A binder to this site on CheD, a probable chemoreceptor glutamine deamidase from the bacterial division CPR2, faced a mixed surface of strands, loops and helix. Nonpolar side chains lay among charged ones, so any gain from burying the former had to be weighed against stripping water from the latter. Every structure and binding outcome below came from prediction, and nothing was measured.

Target: MESIEVGMGKLYIAEAPLTLSTSGIGSCIAVCLWSQATKIGGLAHVMLPKRPEGLANLTECDLRYSDVSIHLMVRELESRGVAKSGLIAKIVGGASMFPGLQARSQQMGQKNIEAVKQILEELKIPLSASEIGGTAGRAVSFDIANGIVTVRMTI

Starting nanobody: DVQLVESGGGLVQPGGSLRLSCAASGRTLSTYATGWFRQAPGKEREFVVAIRWNGNTYDAVSLEGRFTISRDNAKNTVYLQINSLRPEDTAVYYCASERVWFSLDPGFEGNYAYWGQGTLVTVSS

The predicted pose of the binder on its target:
Amino acid sequence: MESIEVGMGKLYIAEAPLTLSTSGIGSCIAVCLWSQATKIGGLAHVMLPKRPEGLANLTECDLRYSDVSIHLMVRELESRGVAKSGLIAKIVGGASMFPGLQARSQQMGQKNIEAVKQILEELKIPLSASEIGGTAGRAVSFDIANGIVTVRMTI
Amino acid sequence: DVQLVESGGGLVQPGGSLRLSCAASGRTLSTYATGWFRQAPGKEREFVVAIRWNGNTYDAVSLEGRFTISRDNAKNTVYLQINSLRPEDTAVYYCASERVWFSLDPGFEGNYAYWGQGTLVTVSS
Repeated sequence: MESIEVGMGKLYIAEAPLTLSTSGIGSCIAVCLWSQATKIGGLAHVMLPKRPEGLANLTECDLRYSDVSIHLMVRELESRGVAKSGLIAKIVGGASMFPGLQARSQQMGQKNIEAVKQILEELKIPLSASEIGGTAGRAVSFDIANGIVTVRMTI
Repeated sequence: DVQLVESGGGLVQPGGSLRLSCAASGRTLSTYATGWFRQAPGKEREFVVAIRWNGNTYDAVSLEGRFTISRDNAKNTVYLQINSLRPEDTAVYYCASERVWFSLDPGFEGNYAYWGQGTLVTVSS
């Protein structure tokens, strides 16, 4: 089975029968979008919530941000004829990895979850499954042929 | 089943020009990004230029725009025009095609799954 690793802050769009994988998911989110009709999907490994208003021009191409990555992924899918109305989403991550740290750093996982969910809702892309929150690190394998996202805990 | 065949290499004088071709079978090149890479003797293979499905191009800044990629969709062929050739351009030139529809960095060698066998360009003084 061929697999392509999607690093932090990276984004790939592929067709069946490829698999997209990503690891090192703590407070980050793996965002998987899938089109059953075309057997095409994308995986973005996002690290930050939405861009702050005051930094929008400085971060417009910064794929670490959820809004940049998800909007780019949808735009690239649509520009090639994949209907947004046929997309579903699955997300993994948003853990609170260091519970003894400052409250701000402990909440980054929660902020990422909230941002990704809000972006998907605004785009009208249904969230069909999630494995989010908690304190465990995760690794993800996204099989584009069937849309199955496999999650492995990595502590 | 995906095959890429480069052609057009040869011996050229400094300052000359050369056009390389990359003909594909088993996939439609306009669906995926296609890149040119080169490997000089004793060096790592390096990115030269790429063209995305929509015709947008991305080139290595260090090569100063002397390398131009184009695509003929009817012939399922990608070209590399090399101008103002220098002795340091001597290398085996490879055509490659991405396995995925989209990646952020079409200059990253790791994104390419299908490679031609290469064509040698020699620039001699």

Numbering ran sequentially along each chain, not by an antibody scheme. Target residues are marked CheD; all others belong to the binder. In each round, a script made replacements in the parent, the best design up to that point.

## Round 1

F102E+F108Q replaced two CDR3 aromatics whose contacts were unknown, since the starting design could not be placed reliably on the target. Predicted binding dropped. The variant also lacked a dependable placement, leaving no contacts to explain the decline.

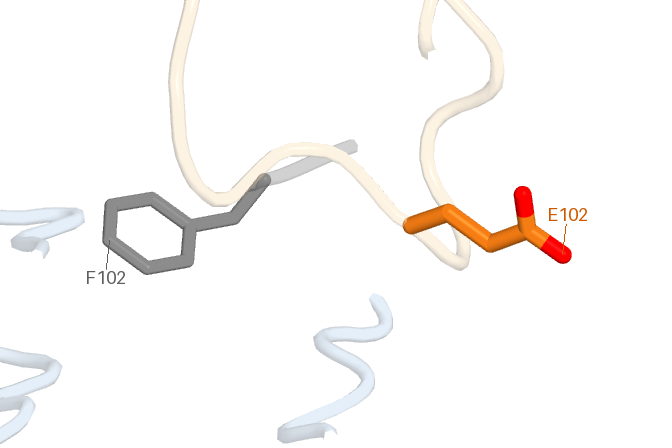
F102E with the old binder overlaid on the new pose and no target residue within drawing range; close-ups show old side chains gray, new ones orange and target residues blue. Throughout, dashed lines are the polar contacts of just the one model drawn; the discussion ignores those that don't recur across predictions.

## Round 2

T31R+W101I changed CDR1 and CDR3 residues that likewise had no defined partners. The pair was a large gain for predicted binding and was carried forward. Arg31 formed a salt bridge with CheD Glu15. Ile101 lay against CheD Ile13, Ala14, Glu15, Ile40 and Arg80, while its backbone hydrogen-bonded to Arg80 and to the Ile13 backbone. Charge pairing and a less bulky side chain may both have helped seat the loop along the target strand.

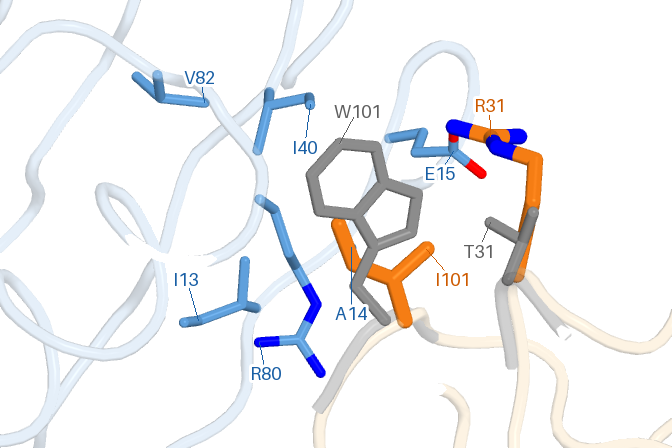
T31R+W101I with CheD Ile13, Ala14, Glu15, Ile40 and Arg80.

## Round 3

Y32R+S103T replaced Tyr32 in CDR1, hydrogen-bonded to CheD Glu15, and Ser103 in CDR3, which touched CheD Tyr12. Relative to the parent, the modelled interaction became far weaker. Arg32 bridged to CheD Glu15 and Thr103 kept the serine's contact. Phe102 gained CheD Leu72, but Leu104 lost CheD Lys10 and Leu11. The loop may have shifted unfavorably, and the added salt bridge apparently did not compensate.

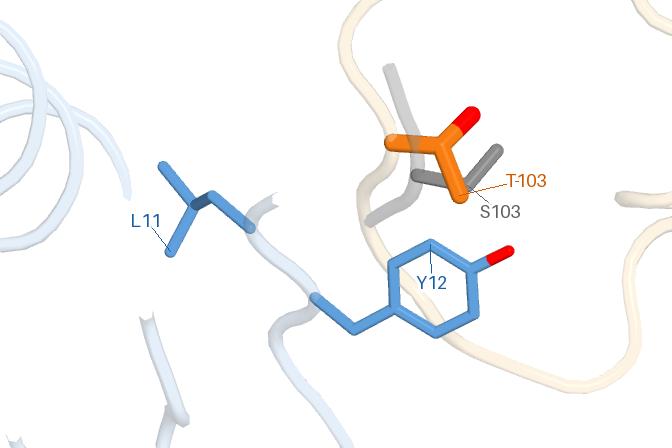
S103T with CheD Leu11 and Tyr12.

## Round 4

I101P altered the residue that paired with the backbone of CheD Ile13 and reached Ile40 and Arg80 of the target. The effect on computed engagement was a sharp reduction, and no reliable complex emerged. Proline lacks an amide hydrogen and restricts the backbone, which probably disrupted the strand pairing.

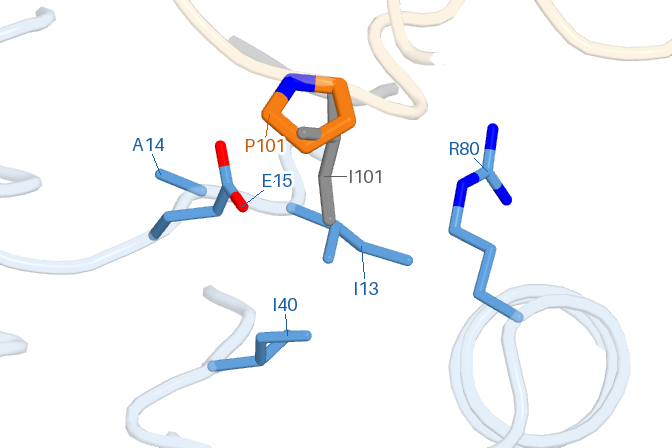
I101P overlaid on the parent's pose, with CheD Ile13, Ile40 and Arg80.

## Round 5

I101A+L104I shortened that same isoleucine and reshaped Leu104, a CDR3 residue resting on CheD Lys10, Leu11 and Leu63. The binder was expected to hold the target less tightly. Ala101 kept the backbone hydrogen bonds but lost CheD Ala14 and Ile40, Ile104 retained only CheD Leu63, and Val100 left CheD Ala14. Reduced nonpolar burial was a plausible cause.

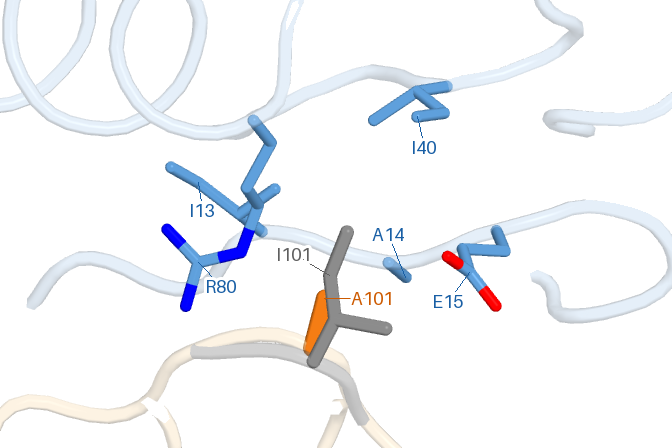
I101A with CheD Ile13, Ala14, Glu15, Ile40 and Arg80.

## Round 6

R99D+F102W changed two CDR3 residues. Arg99 had bridged to CheD Glu2 and lain along CheD Ile4 and Leu18; Phe102 had touched CheD Leu11, Ile13 and Glu76 and paired with the Ile13 backbone. The variant performed far worse than the parent in prediction, with no settled placement. Charge repulsion from CheD Glu2, crowding by tryptophan, or both could have been responsible.

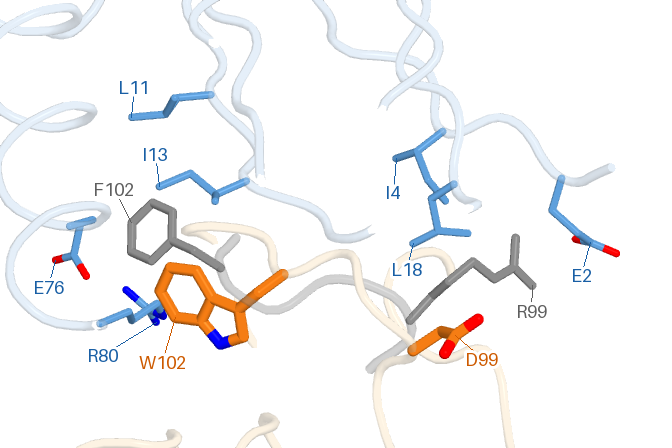
R99D+F102W overlaid on the parent's pose, with CheD Glu2, Ile4, Leu11, Ile13 and Glu76.

## Round 7

V100P was tried at a CDR3 valine nestled against CheD Ile4, Tyr12 and Ala14. Modelled binding fell steeply, and the complex became uncertain. Proline may have distorted the backbone just before the strand-pairing residues.

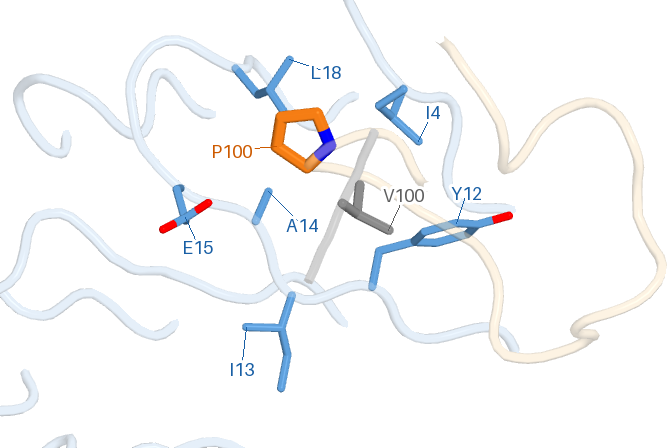
V100P overlaid on the parent's pose, with CheD Ile4, Tyr12 and Ala14.

## Round 8

R31T+L104I replaced the arginine bridged to CheD Glu15 and the leucine touching CheD Lys10, Leu11 and Leu63. This was a loss for predicted binding. Thr31 found no lasting partner, and Ile104 again reached only CheD Leu63. Either deficit could have mattered, although the surviving complex suggested that Arg31 was not essential for docking.

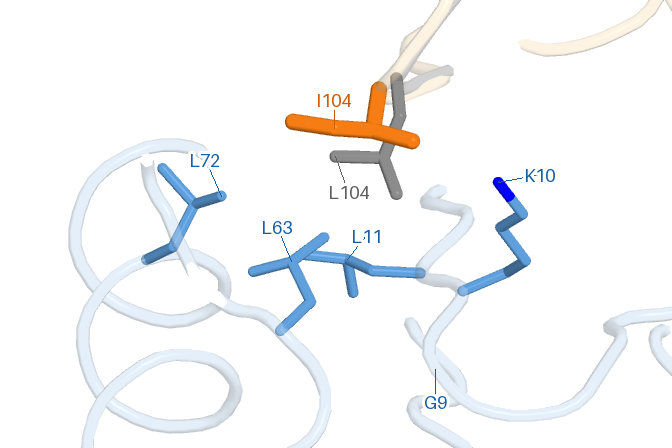
L104I with CheD Lys10, Leu11 and Leu63.

## Round 9

G107P replaced a CDR3 glycine that had no persistent contact with the target. The computed interaction became stronger than the parent's, and the replacement was kept. Pro107 also stayed clear of the target, but Phe102 and Leu104 gained CheD Leu72, and Asp105 formed a salt bridge with CheD Lys10. Trp53 in CDR2 lost CheD Ser79, Val100 lost CheD Ala14, and Leu104 lost CheD Lys10. Proline probably acted indirectly, stiffening the loop in a favorable shape.

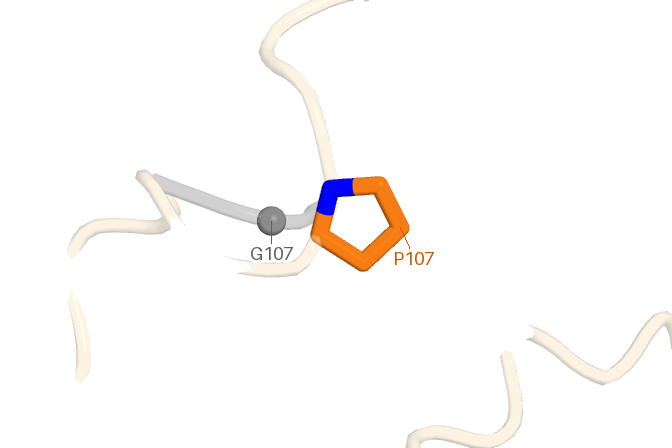
G107P, with no target residue near enough to draw.

## Round 10

F102E+D105L replaced Phe102, now among CheD Leu11, Ile13, Leu72, Glu76 and Arg80, and Asp105 in CDR3, which bridged to CheD Lys10 and hydrogen-bonded to CheD Tyr12. Predicted engagement was greatly reduced, leaving no trustworthy arrangement. Glutamate likely suited the largely nonpolar pocket poorly, especially beside CheD Glu76, while leucine could not supply the aspartate's polar bonds.

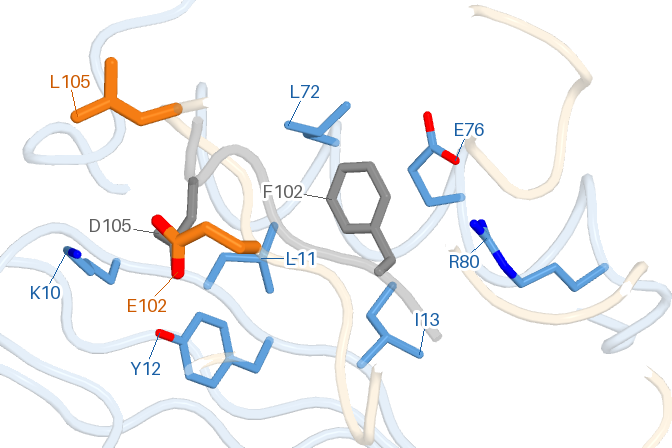
F102E+D105L overlaid on the parent's pose, with CheD Lys10, Tyr12, Ile13, Leu72 and Glu76.

## Round 11

F102W+A113N enlarged the ring in that pocket and replaced a CDR3 alanine that only grazed CheD Glu2. The binder was expected to bind far less tightly and could not be positioned reliably. As in round 6, tryptophan may have been too large, but neither round tested it alone.

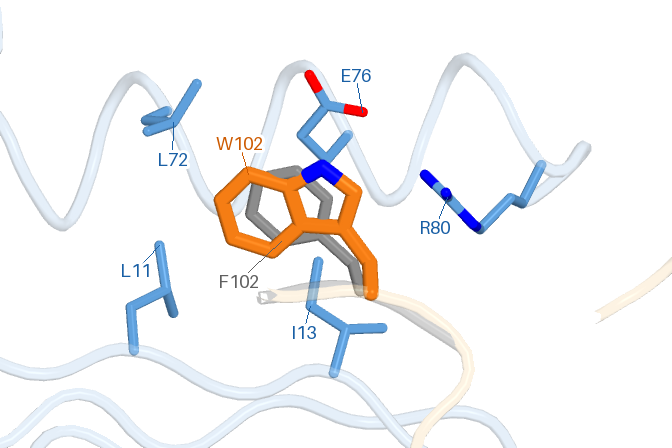
F102W with CheD Leu11, Ile13, Leu72, Glu76 and Arg80.

## Round 12

R31N+D105M replaced the salt-bridge partners of CheD Glu15 and Lys10, respectively. The variant fared much worse than the parent in the model, and its placement was unresolved. Neutralizing both residues plausibly removed charge pairs that held the interface at separate points.

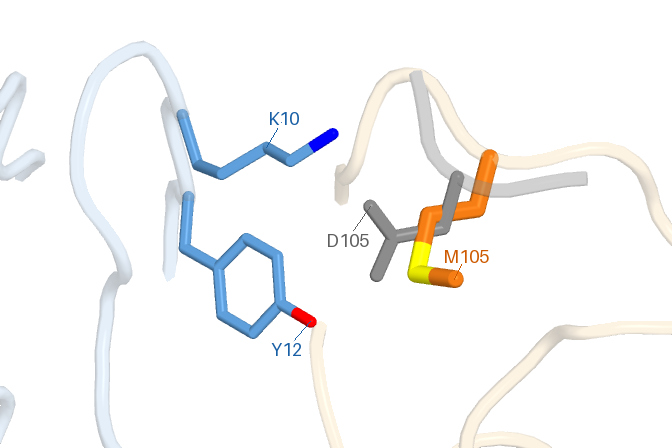
D105M with CheD Lys10 and Tyr12.

## Round 13

F102L was tried alone, at the ring between CheD Leu11 and Ile13 on the strand and CheD Leu72, Glu76 and Arg80 on the helix. Predicted binding dropped sharply, with no dependable complex. Because leucine is also hydrophobic, this suggested that the pocket needed phenylalanine's size and flat shape.

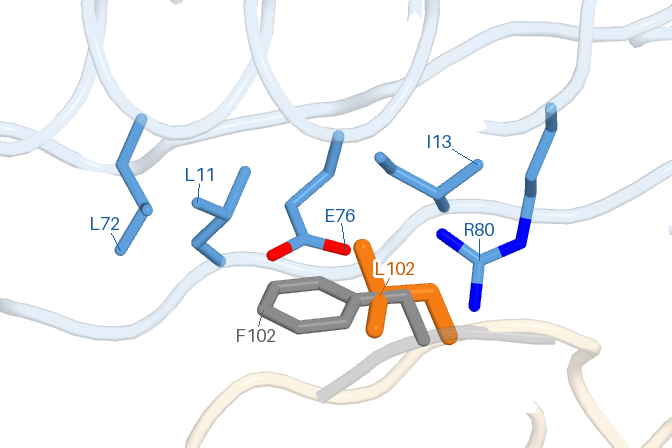
F102L with CheD Leu11, Ile13, Leu72, Glu76 and Arg80.

## Round 14

F102M+L104R changed the same ring and Leu104, which rested on CheD Leu63 and Leu72. The pair was a large loss for computed binding and gave no well-defined complex. Flexible methionine may have filled the pocket poorly, and arginine would have brought a charge against two leucines.

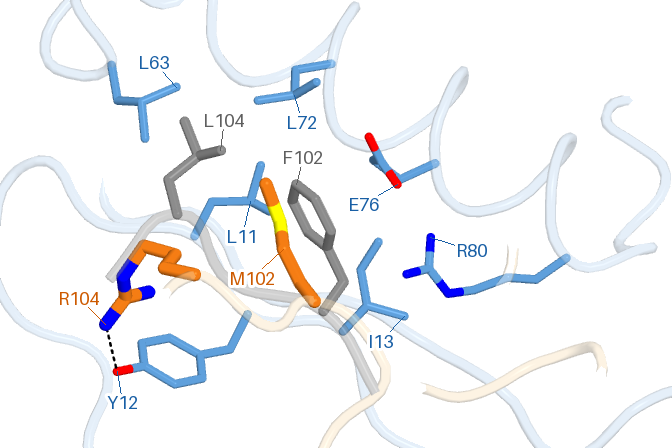
F102M+L104R with CheD Leu11, Ile13, Leu63 and Leu72.

## Round 15

V100I+I101M replaced Val100, by now touching only CheD Tyr12, and Ile101, which contacted CheD Ile13, Ala14, Glu15 and Arg80. The modelled interaction grew stronger than the parent's, and both replacements were retained. Ile100 stayed on CheD Tyr12, while Met101 preserved the isoleucine's contacts and backbone hydrogen bonds and also reached CheD Ile40. Fuller nonpolar packing may have helped, though neither replacement could be credited alone.

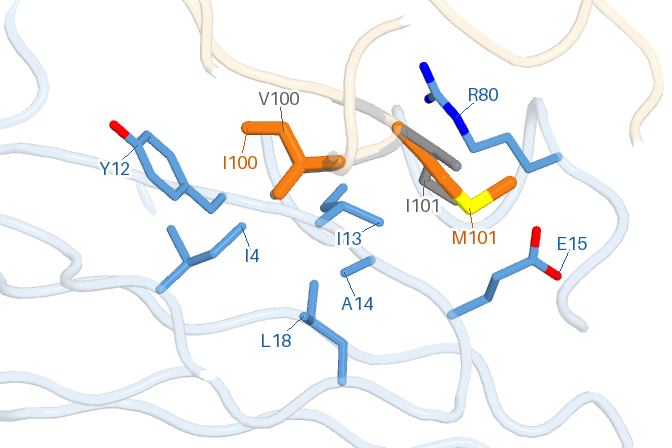
V100I+I101M with CheD Tyr12, Ile13, Ala14, Glu15 and Arg80.

## Round 16

M101I+N111D reverted that methionine, whose backbone bonded to CheD Ile13 and Arg80, and replaced Asn111 in CDR3, which brushed CheD Ile4. Computed engagement was strongly reduced. Ile101 kept the packing contacts, including CheD Ile40, but lost the hydrogen bond to CheD Arg80, and Asp111 had no stable partner. Asp105 no longer lay against CheD Tyr12, while Trp53 regained CheD Ser79. These modest changes did not readily explain so large a decline.

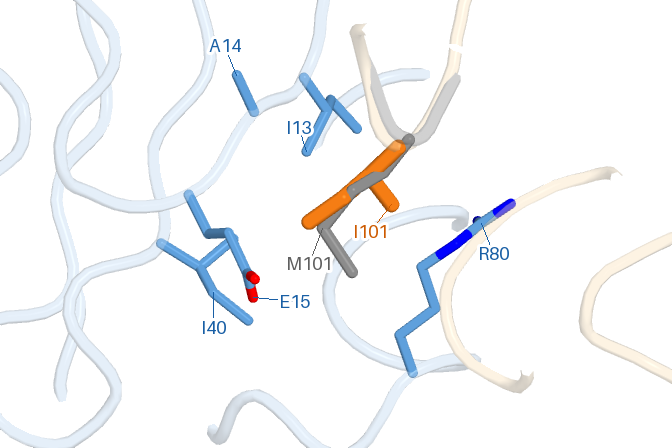
M101I with CheD Ile13, Ala14, Glu15, Ile40 and Arg80.

## Round 17

R99P+S103L replaced the arginine engaging CheD Glu2, Ile4 and Leu18 and the serine beside CheD Tyr12. The variant was predicted to bind far less tightly, and its position became uncertain. Proline could not form the salt bridge, and leucine may have crowded the tyrosine.

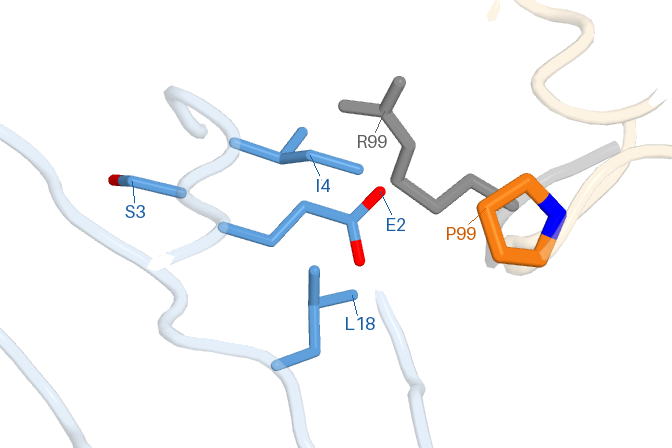
R99P overlaid on the parent's pose, with CheD Glu2, Ile4 and Leu18.

## Round 18

I100S+S103P changed two residues that both leaned on CheD Tyr12. In prediction, the variant performed far worse than the parent and found no reliable placement. Serine offered little nonpolar surface, and proline may have bent the backbone next to the paired segment.

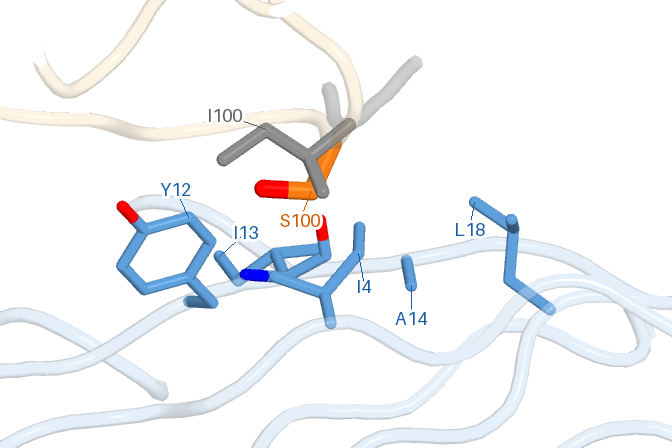
I100S with CheD Ile4, Tyr12 and Ala14.

## The design and its interface

The best design came from round 15 and differed from the start by T31R+V100I+W101M+G107P. Its predicted binding was far better than the start's, and its interface was modelled with confidence.

Final nanobody: DVQLVESGGGLVQPGGSLRLSCAASGRTLSRYATGWFRQAPGKEREFVVAIRWNGNTYDAVSLEGRFTISRDNAKNTVYLQINSLRPEDTAVYYCASERIMFSLDPPFEGNYAYWGQGTLVTVSS

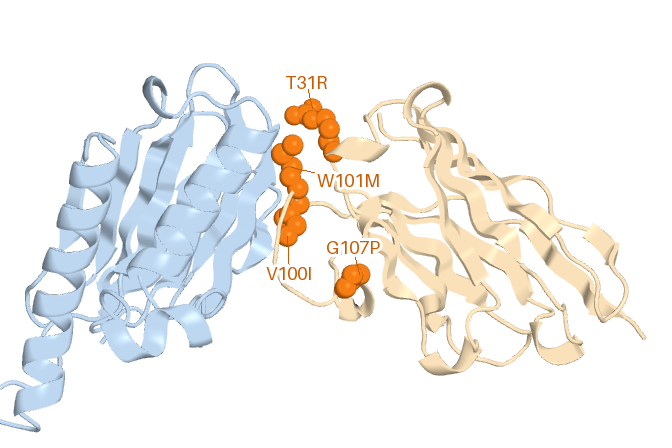
The final complex, with the target pale blue, the binder pale orange and side chains differing from the start as orange spheres.

The predictions favored a CDR3 laid along the target strand, with residues 101 and 102 hydrogen-bonded to the CheD Ile13 backbone. They preferred nonpolar side chains around this pairing: isoleucine at 100 against CheD Tyr12 together with methionine at 101 reaching CheD Ile40, phenylalanine at 102 between strand and helix, and leucine at 104 on CheD Leu63 and Leu72. A small serine at 103 and a proline at 107, away from the target, completed the preferred loop.

Around this core, the models favored complementary charges: Arg31 with CheD Glu15, Arg99 with CheD Glu2, and Asp105 with CheD Lys10. Tyr32 added a hydrogen bond to CheD Glu15, and Trp53 rested on CheD Arg80. The predictions argued against proline at 99, 100, 101 or 103, every tested substitute for Phe102, isoleucine or arginine at 104, and removal of the charge pairs, although many of these changes were tested only in combination.